Researcher: The target is an HTH hxlR-type domain-containing protein.

Target sequence: MDCSNENNINYPFLNKYSCPVEAMVEVIGGKWKGVILYHLLDGTKRFNELKRLKPNITQRMLTLQLRELEADGIIHREVYREVPPKVEYSLTELGESLRPMILLMMEWATHNMEKVLESRNMKNNS

Starting binder: MSPLIEEFRRLLRRARDEARRRGSERQRELLYAFLQFFAHLVNASGRDRMTPEEVEEMAAEIAQ

Modelled complex:
Amino acid sequence: MDCSNENNINYPFLNKYSCPVEAMVEVIGGKWKGVILYHLLDGTKRFNELKRLKPNITQRMLTLQLRELEADGIIHREVYREVPPKVEYSLTELGESLRPMILLMMEWATHNMEKVLESRNMKNNS
Amino acid sequence: MSPLIEEFRRLLRRARDEARRRGSERQRELLYAFLQFFAHLVNASGRDRMTPEEVEEMAAEIAQ
Repeated sequence: MDCSNENNINYPFLNKYSCPVEAMVEVIGGKWKGVILYHLLDGTKRFNELKRLKPNITQRMLTLQLRELEADGIIHREVYREVPPKVEYSLTELGESLRPMILLMMEWATHNMEKVLESRNMKNNS
Repeated sequence: MSPLIEEFRRLLRRARDEARRRGSERQRELLYAFLQFFAHLVNASGRDRMTPEEVEEMAAEIAQ
């Protein structure tokens, strides 16, 4: 697969990255951001709802992931003044624009990860 | 234009409008990356196609 700019369009970020895939990985990559975004496709979530989805993420790490997504403008954090305070997370319009791509990635994984894991296990046993 | 590409284009326009309202150059720059990545995914899938001309049209819409 060729990640080069075949359309010959000069994008402002290409001086920092060799291709758009590299930029996407920086913005939504890692263990946690994709999973967080996938669940936000279902609507607004509270912090503890997100925490329960991935028991092995620490509260500190989840907070960091959410702050990074907020700083990139992908999610919105809303604080409601009640007792105790309610904090909710939702997708921005920028975040919503990722929906088709997130669903394509999910579809690929659903159909292919068993094969990937089988291949990985054969290498590890040789 | 397929339903998937039409949905993406609609979402892109909404995100562009929000980035413009916020004055956010970073959000607009991310939209270019999202467009290029989406086009690669669609064309690699074999289910739909985006021509270079269609990508250029959507890139121009991001700039508006």

Modeller: All structures here are computed rather than measured, so every effect on binding is a prediction.

Researcher: The binder's F34, in helix 2, rests against the target's M24, L94, L98 and M101. Does F34→L hurt or help binding?

Modeller: It hurts badly in the prediction, leaving no reliable pose. Leucine is probably too small to fill this hydrophobic patch. The starting binder remains our reference.

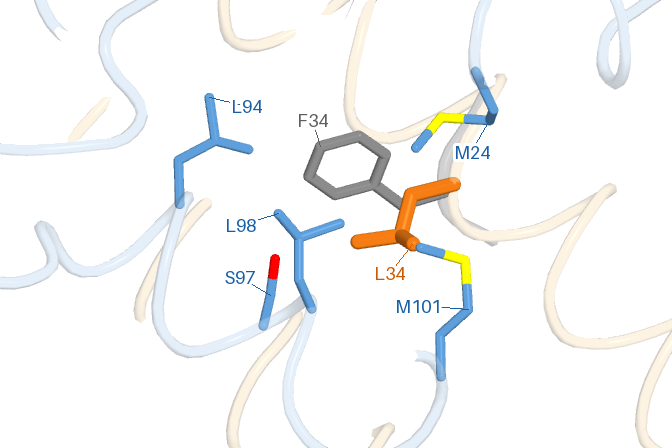
F34→L near target M24, L94, L98 and M101, with the old side chain gray, the new one orange and target residues blue. Here and below, any dashes link polar atoms that lie close in one sampled model; a bond that most other predictions lack is treated as absent in the text.

Researcher: E29, in helix 2, grazes the target's F13. What happens to affinity with E29→M?

Modeller: Predicted affinity holds about steady. Methionine reaches the target's P12, apparently too peripheral a contact to matter. We keep glutamate.

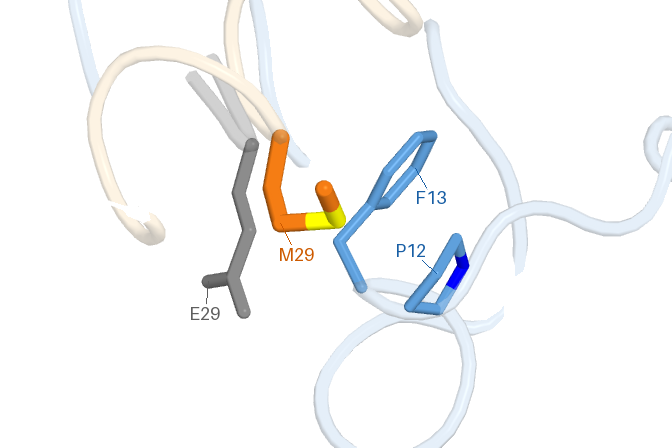
E29→M near target P12 and F13.

Researcher: L31, in helix 2, leans on the target's L94. Does L31→W improve complementarity?

Modeller: No, modelled binding worsens sharply, and the placement becomes uncertain. Tryptophan may be too bulky here.

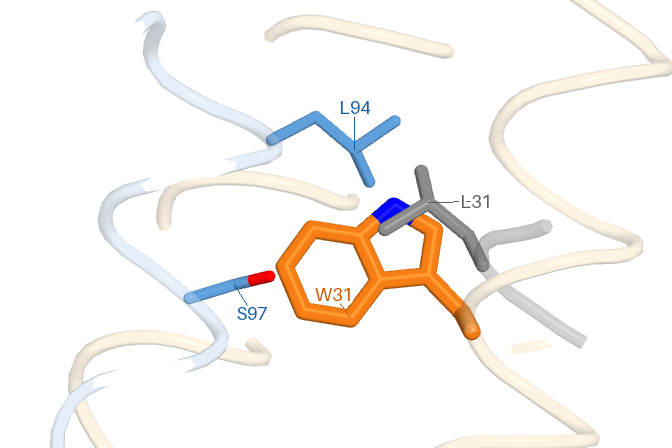
L31→W near target L94 and S97.

Researcher: E18, in helix 1, hydrogen-bonds to the backbone of the target's E93, despite their like charges. Does E18→R improve or worsen binding?

Modeller: It greatly worsens predicted binding, with no dependable pose. Arginine offers the opposite charge, but probably cannot replace glutamate's backbone hydrogen bond.

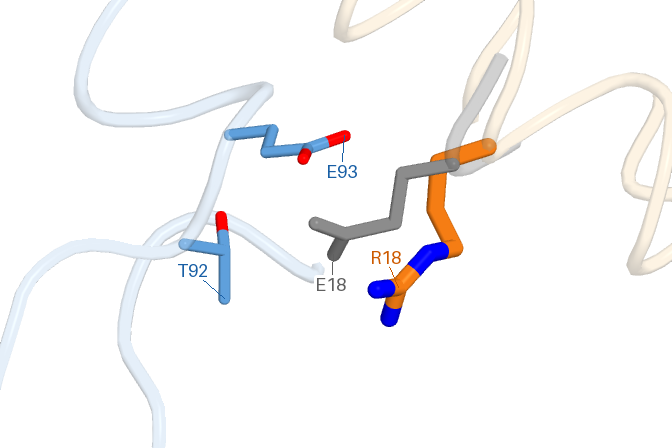
E18→R near target T92 and E93.

Researcher: Take those two glutamates, by the target's E93 and F13. Does E18→P/E29→Q hurt or help?

Modeller: It is predicted to hurt, and the docking is unclear. Proline removes the carboxylate and can distort a helix, though the two effects can't be separated.

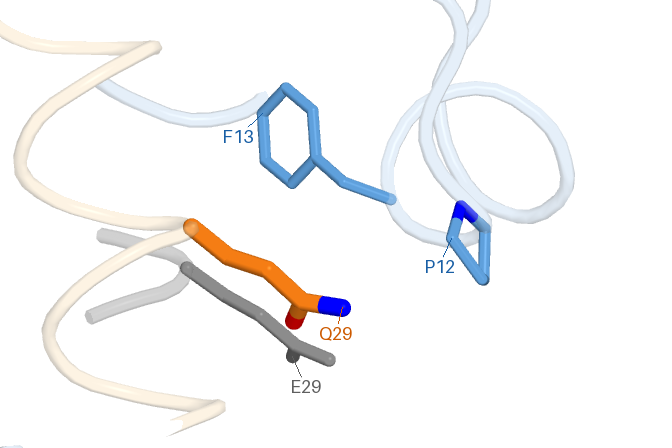
E29→Q near target P12 and F13.

Researcher: L4, in helix 1, touches the target's P100 and L104, while L30, in helix 2, touches its L94. How does affinity respond to L4→M/L30→N?

Modeller: Computed affinity falls steeply, and no convincing complex emerges. Polar asparagine may suit L94 poorly, but methionine could share the blame.

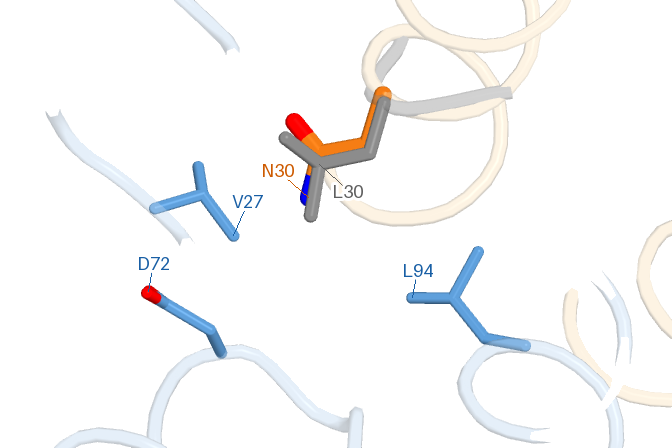
L30→N, laid onto the earlier design's pose, near target V27, D72 and L94.

Researcher: Back to F34, on the patch around the target's M24 and L98. Does F34→Y improve the fit?

Modeller: No, predicted binding worsens and the pose is doubtful. The added hydroxyl probably lacks room or a partner in these oily surroundings.

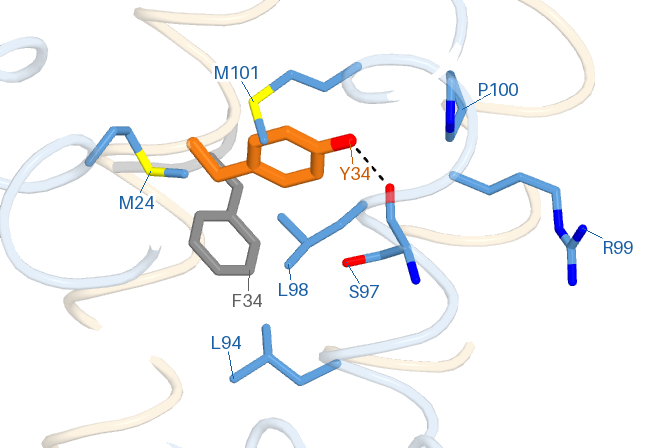
F34→Y near target M24, L94, L98 and M101.

Researcher: A15, in helix 1, sits against the target's E93, and H40, in helix 2, brushes its C3. Is A15→M/H40→L better or worse for binding?

Modeller: Far worse in the model, with no settled arrangement. Methionine may crowd a spot where alanine fits, though neither mutation is isolated.

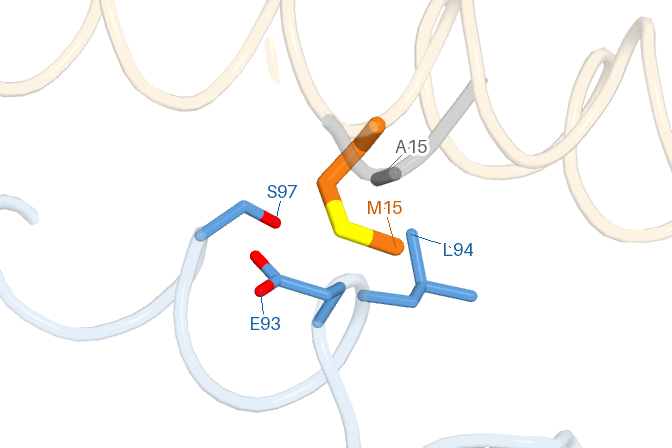
A15→M near target E93, L94 and S97.

Researcher: A59, in helix 3, only just reaches the target's I9. Does A59→L hurt or help?

Modeller: It helps predicted binding, and this design becomes the reference. Leucine lies against the target's Y11, plausibly burying surface that alanine cannot reach. The binder's Q27 also gains a hydrogen bond to the backbone of the target's G73. Binder E29 and L30 pick up target F13 and D72 respectively, while binder A33 loses F13.

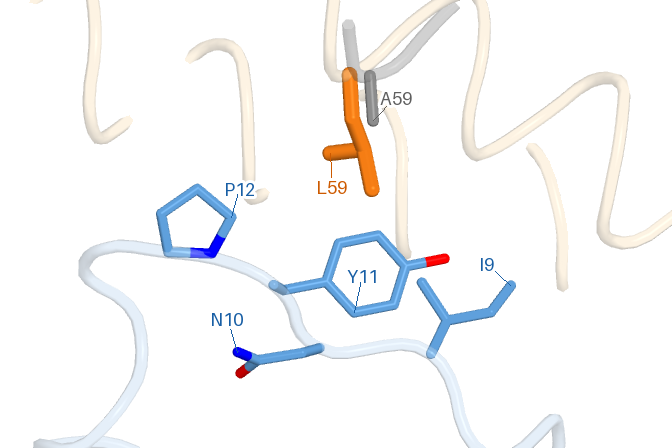
A59→L near target I9 and Y11.

Researcher: In helix 2, R26 forms a salt bridge with the target's D72, near its like-charged K16, and Y32 contacts its P12 and F13. What does R26→M/Y32→F do to affinity?

Modeller: Expected affinity drops heavily, leaving no trustworthy pose. Methionine cannot form the salt bridge, a plausible cause, but tyrosine's lost hydroxyl may matter too.

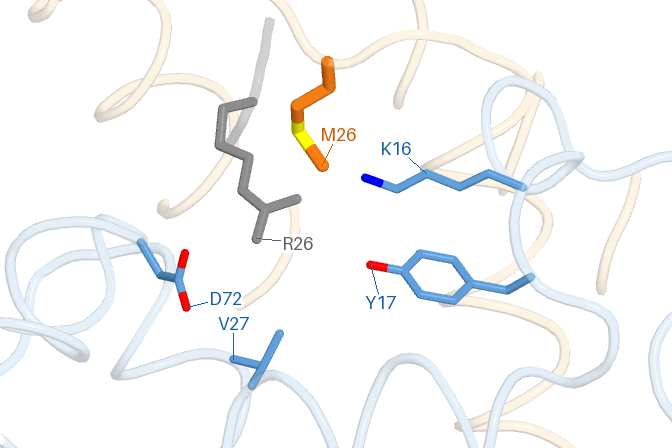
R26→M, laid onto the earlier design's pose, near target K16 and D72.

Researcher: Does A15→H, at the alanine beside the target's E93, improve complementarity?

Modeller: No, modelled binding is far worse, and the binder's position is uncertain. As with the design carrying methionine here, the likely problem is lack of room.

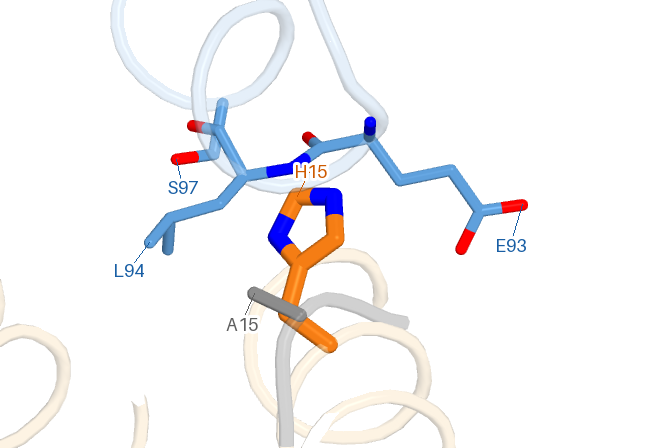
A15→H near target E93, L94 and S97.

Researcher: F8, in helix 1, rests on the target's P100. Does F8→Q improve or worsen binding?

Modeller: It improves predicted binding, so it joins L59 in the reference. Glutamine keeps the P100 contact and adds a hydrogen bond to the backbone of the target's S97. That bond probably outweighs the lost ring, and also the contacts that binder Y32 and V55 lose with the target's N-terminal stretch.

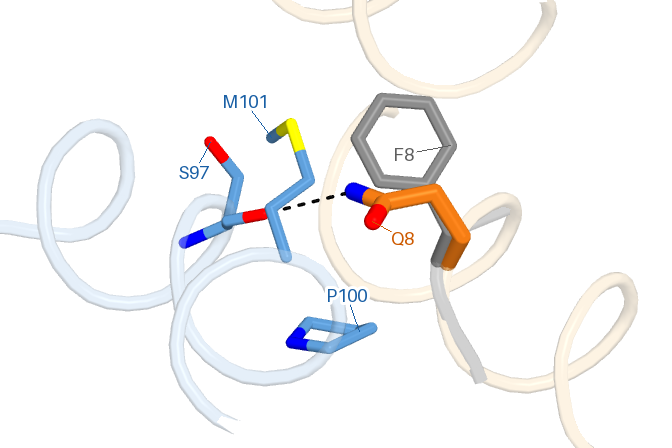
F8→Q near target S97 and P100.

Researcher: E18 now touches the target's T92 and E93 and hydrogen-bonds to the backbone of E93 and L94. Does E18→R hurt or help here?

Modeller: Again it hurts severely in the prediction. Arginine does form a salt bridge with E93, but both backbone bonds vanish, as does the one from binder Q27 to target G73. Backbone recognition seems to count for more than charge pairing.

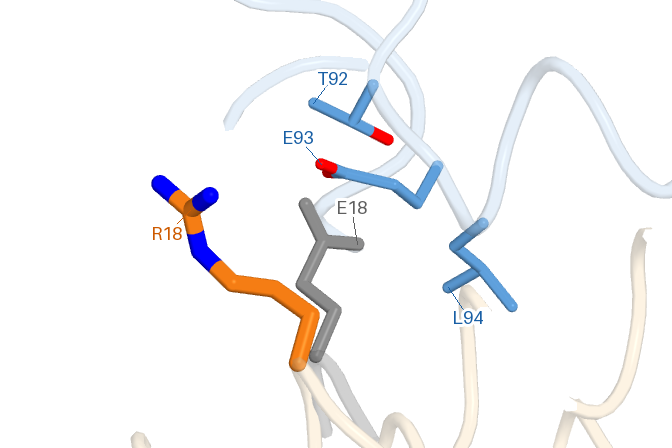
E18→R near target T92, E93 and L94.

Researcher: L12, in helix 1, skims the target's S97, and H40 now lies against the target's M1. What happens to affinity with L12→T/H40→Q?

Modeller: Predicted affinity rises, and both mutations enter the reference. Threonine has no lasting target contact, and glutamine only brushes the target's N5, P20 and V21. Binder E18 loses its bond to target L94. These contacts don't explain the gain, and neither mutation can be credited alone.

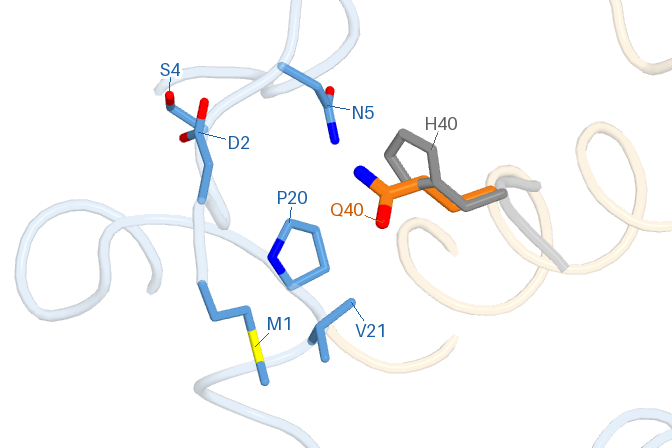
H40→Q near target M1, N5, P20 and V21.

Researcher: F34 currently meets the target's M24, I74, L94 and L98. Does F34→W make a better fit?

Modeller: No, computed binding worsens greatly. Tryptophan additionally reaches the target's V27 and M101, but binder Q27 loses its bond to target G73, and binder L30 leaves target D72. The larger ring may displace helix 2. With leucine and tyrosine also faring worse, this site appears closely matched to phenylalanine.

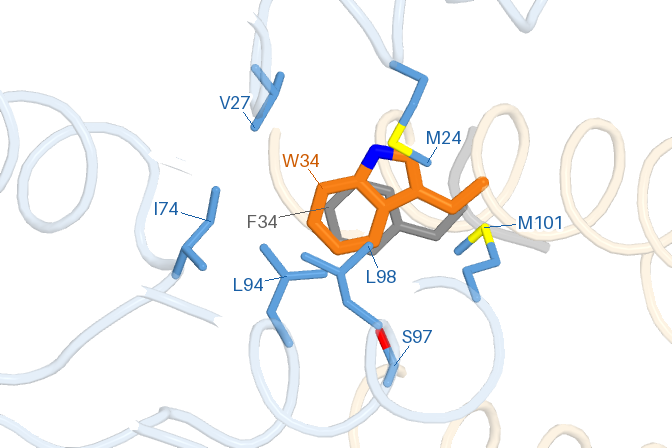
F34→W near target M24, V27, I74, L94, L98 and M101.

Researcher: Q27, in helix 2, touches the target's G73 and L94 and hydrogen-bonds to the G73 backbone. Does Q27→L improve or worsen binding?

Modeller: It worsens predicted binding a great deal. Leucine makes only glancing contact with the target's D72, G73 and L94. Its side chain cannot hydrogen-bond, so an anchor on this loop is probably lost.

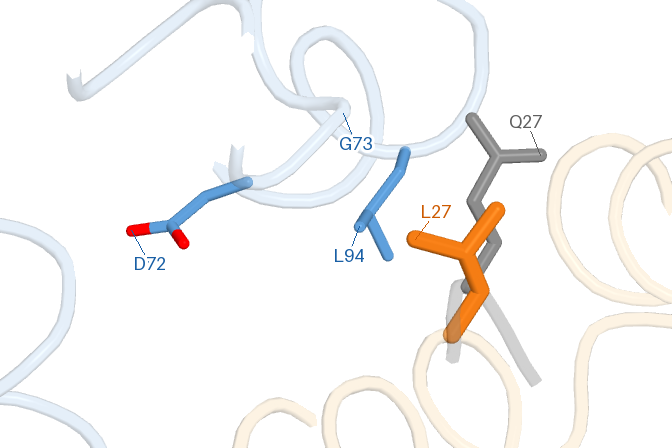
Q27→L near target D72, G73 and L94.

Researcher: L11, in helix 1, nestles against the target's E96, S97 and P100. Does L11→I hurt or help?

Modeller: It hurts heavily in the model. Isoleucine touches the same residues, but binder E7 loses target P100, and the bond from binder Q27 to target G73 disappears. Branching nearer the backbone may shift the helix, though the contacts leave so large a drop partly unexplained.

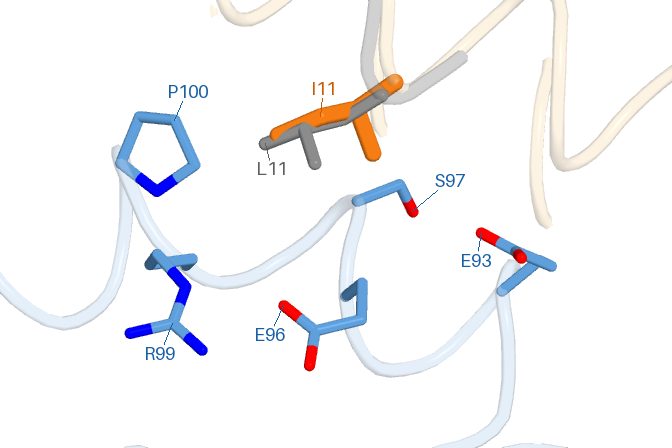
L11→I near target E96, S97 and P100.

Researcher: Which design is best overall?

Modeller: The one carrying F8→Q/L12→T/H40→Q/A59→L. It is predicted to bind far better than the starting binder, with a confidently modelled interface.

Final binder: MSPLIEEQRRLTRRARDEARRRGSERQRELLYAFLQFFAQLVNASGRDRMTPEEVEEMLAEIAQ

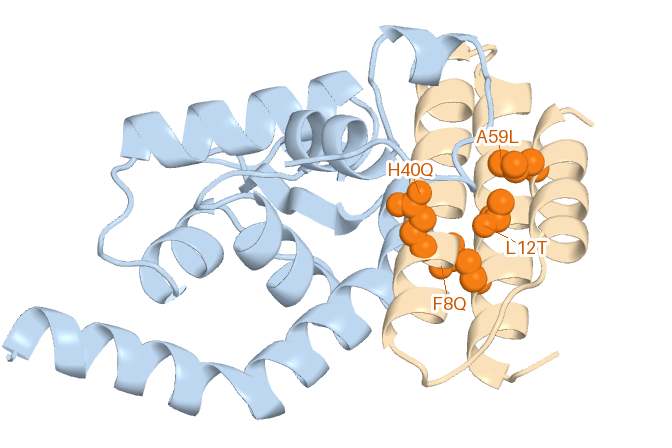
The whole final complex, with the target pale blue, the binder pale orange and side chains that differ from the start as orange spheres.

Researcher: What does this target want from a binder?

Modeller: The predictions favor a closely fitted hydrophobic core on binder helix 2. F34 covers the target's M24, I74, L94 and L98, with L30 and L31 also on L94. F37, F38 and L41, never varied, cover the area around the target's M101. Nearby, the models prefer binder L11 against target P100, small A15 beside target E93, and L59 against target Y11.

Around that core, they favor polar side chains that hydrogen-bond to the target's backbone: binder Q8 to S97, E18 to E93 and Q27 to G73. Binder R14, R26 and R47 form salt bridges with target E93, D72 and E107, though their individual worth is untested. Binder T12 and Q40 are supported only as a pair.

The predictions argue against replacing F34, adding bulk at binder positions 15 or 31, putting isoleucine at 11, or trading a backbone hydrogen bond for a salt bridge or a greasier side chain.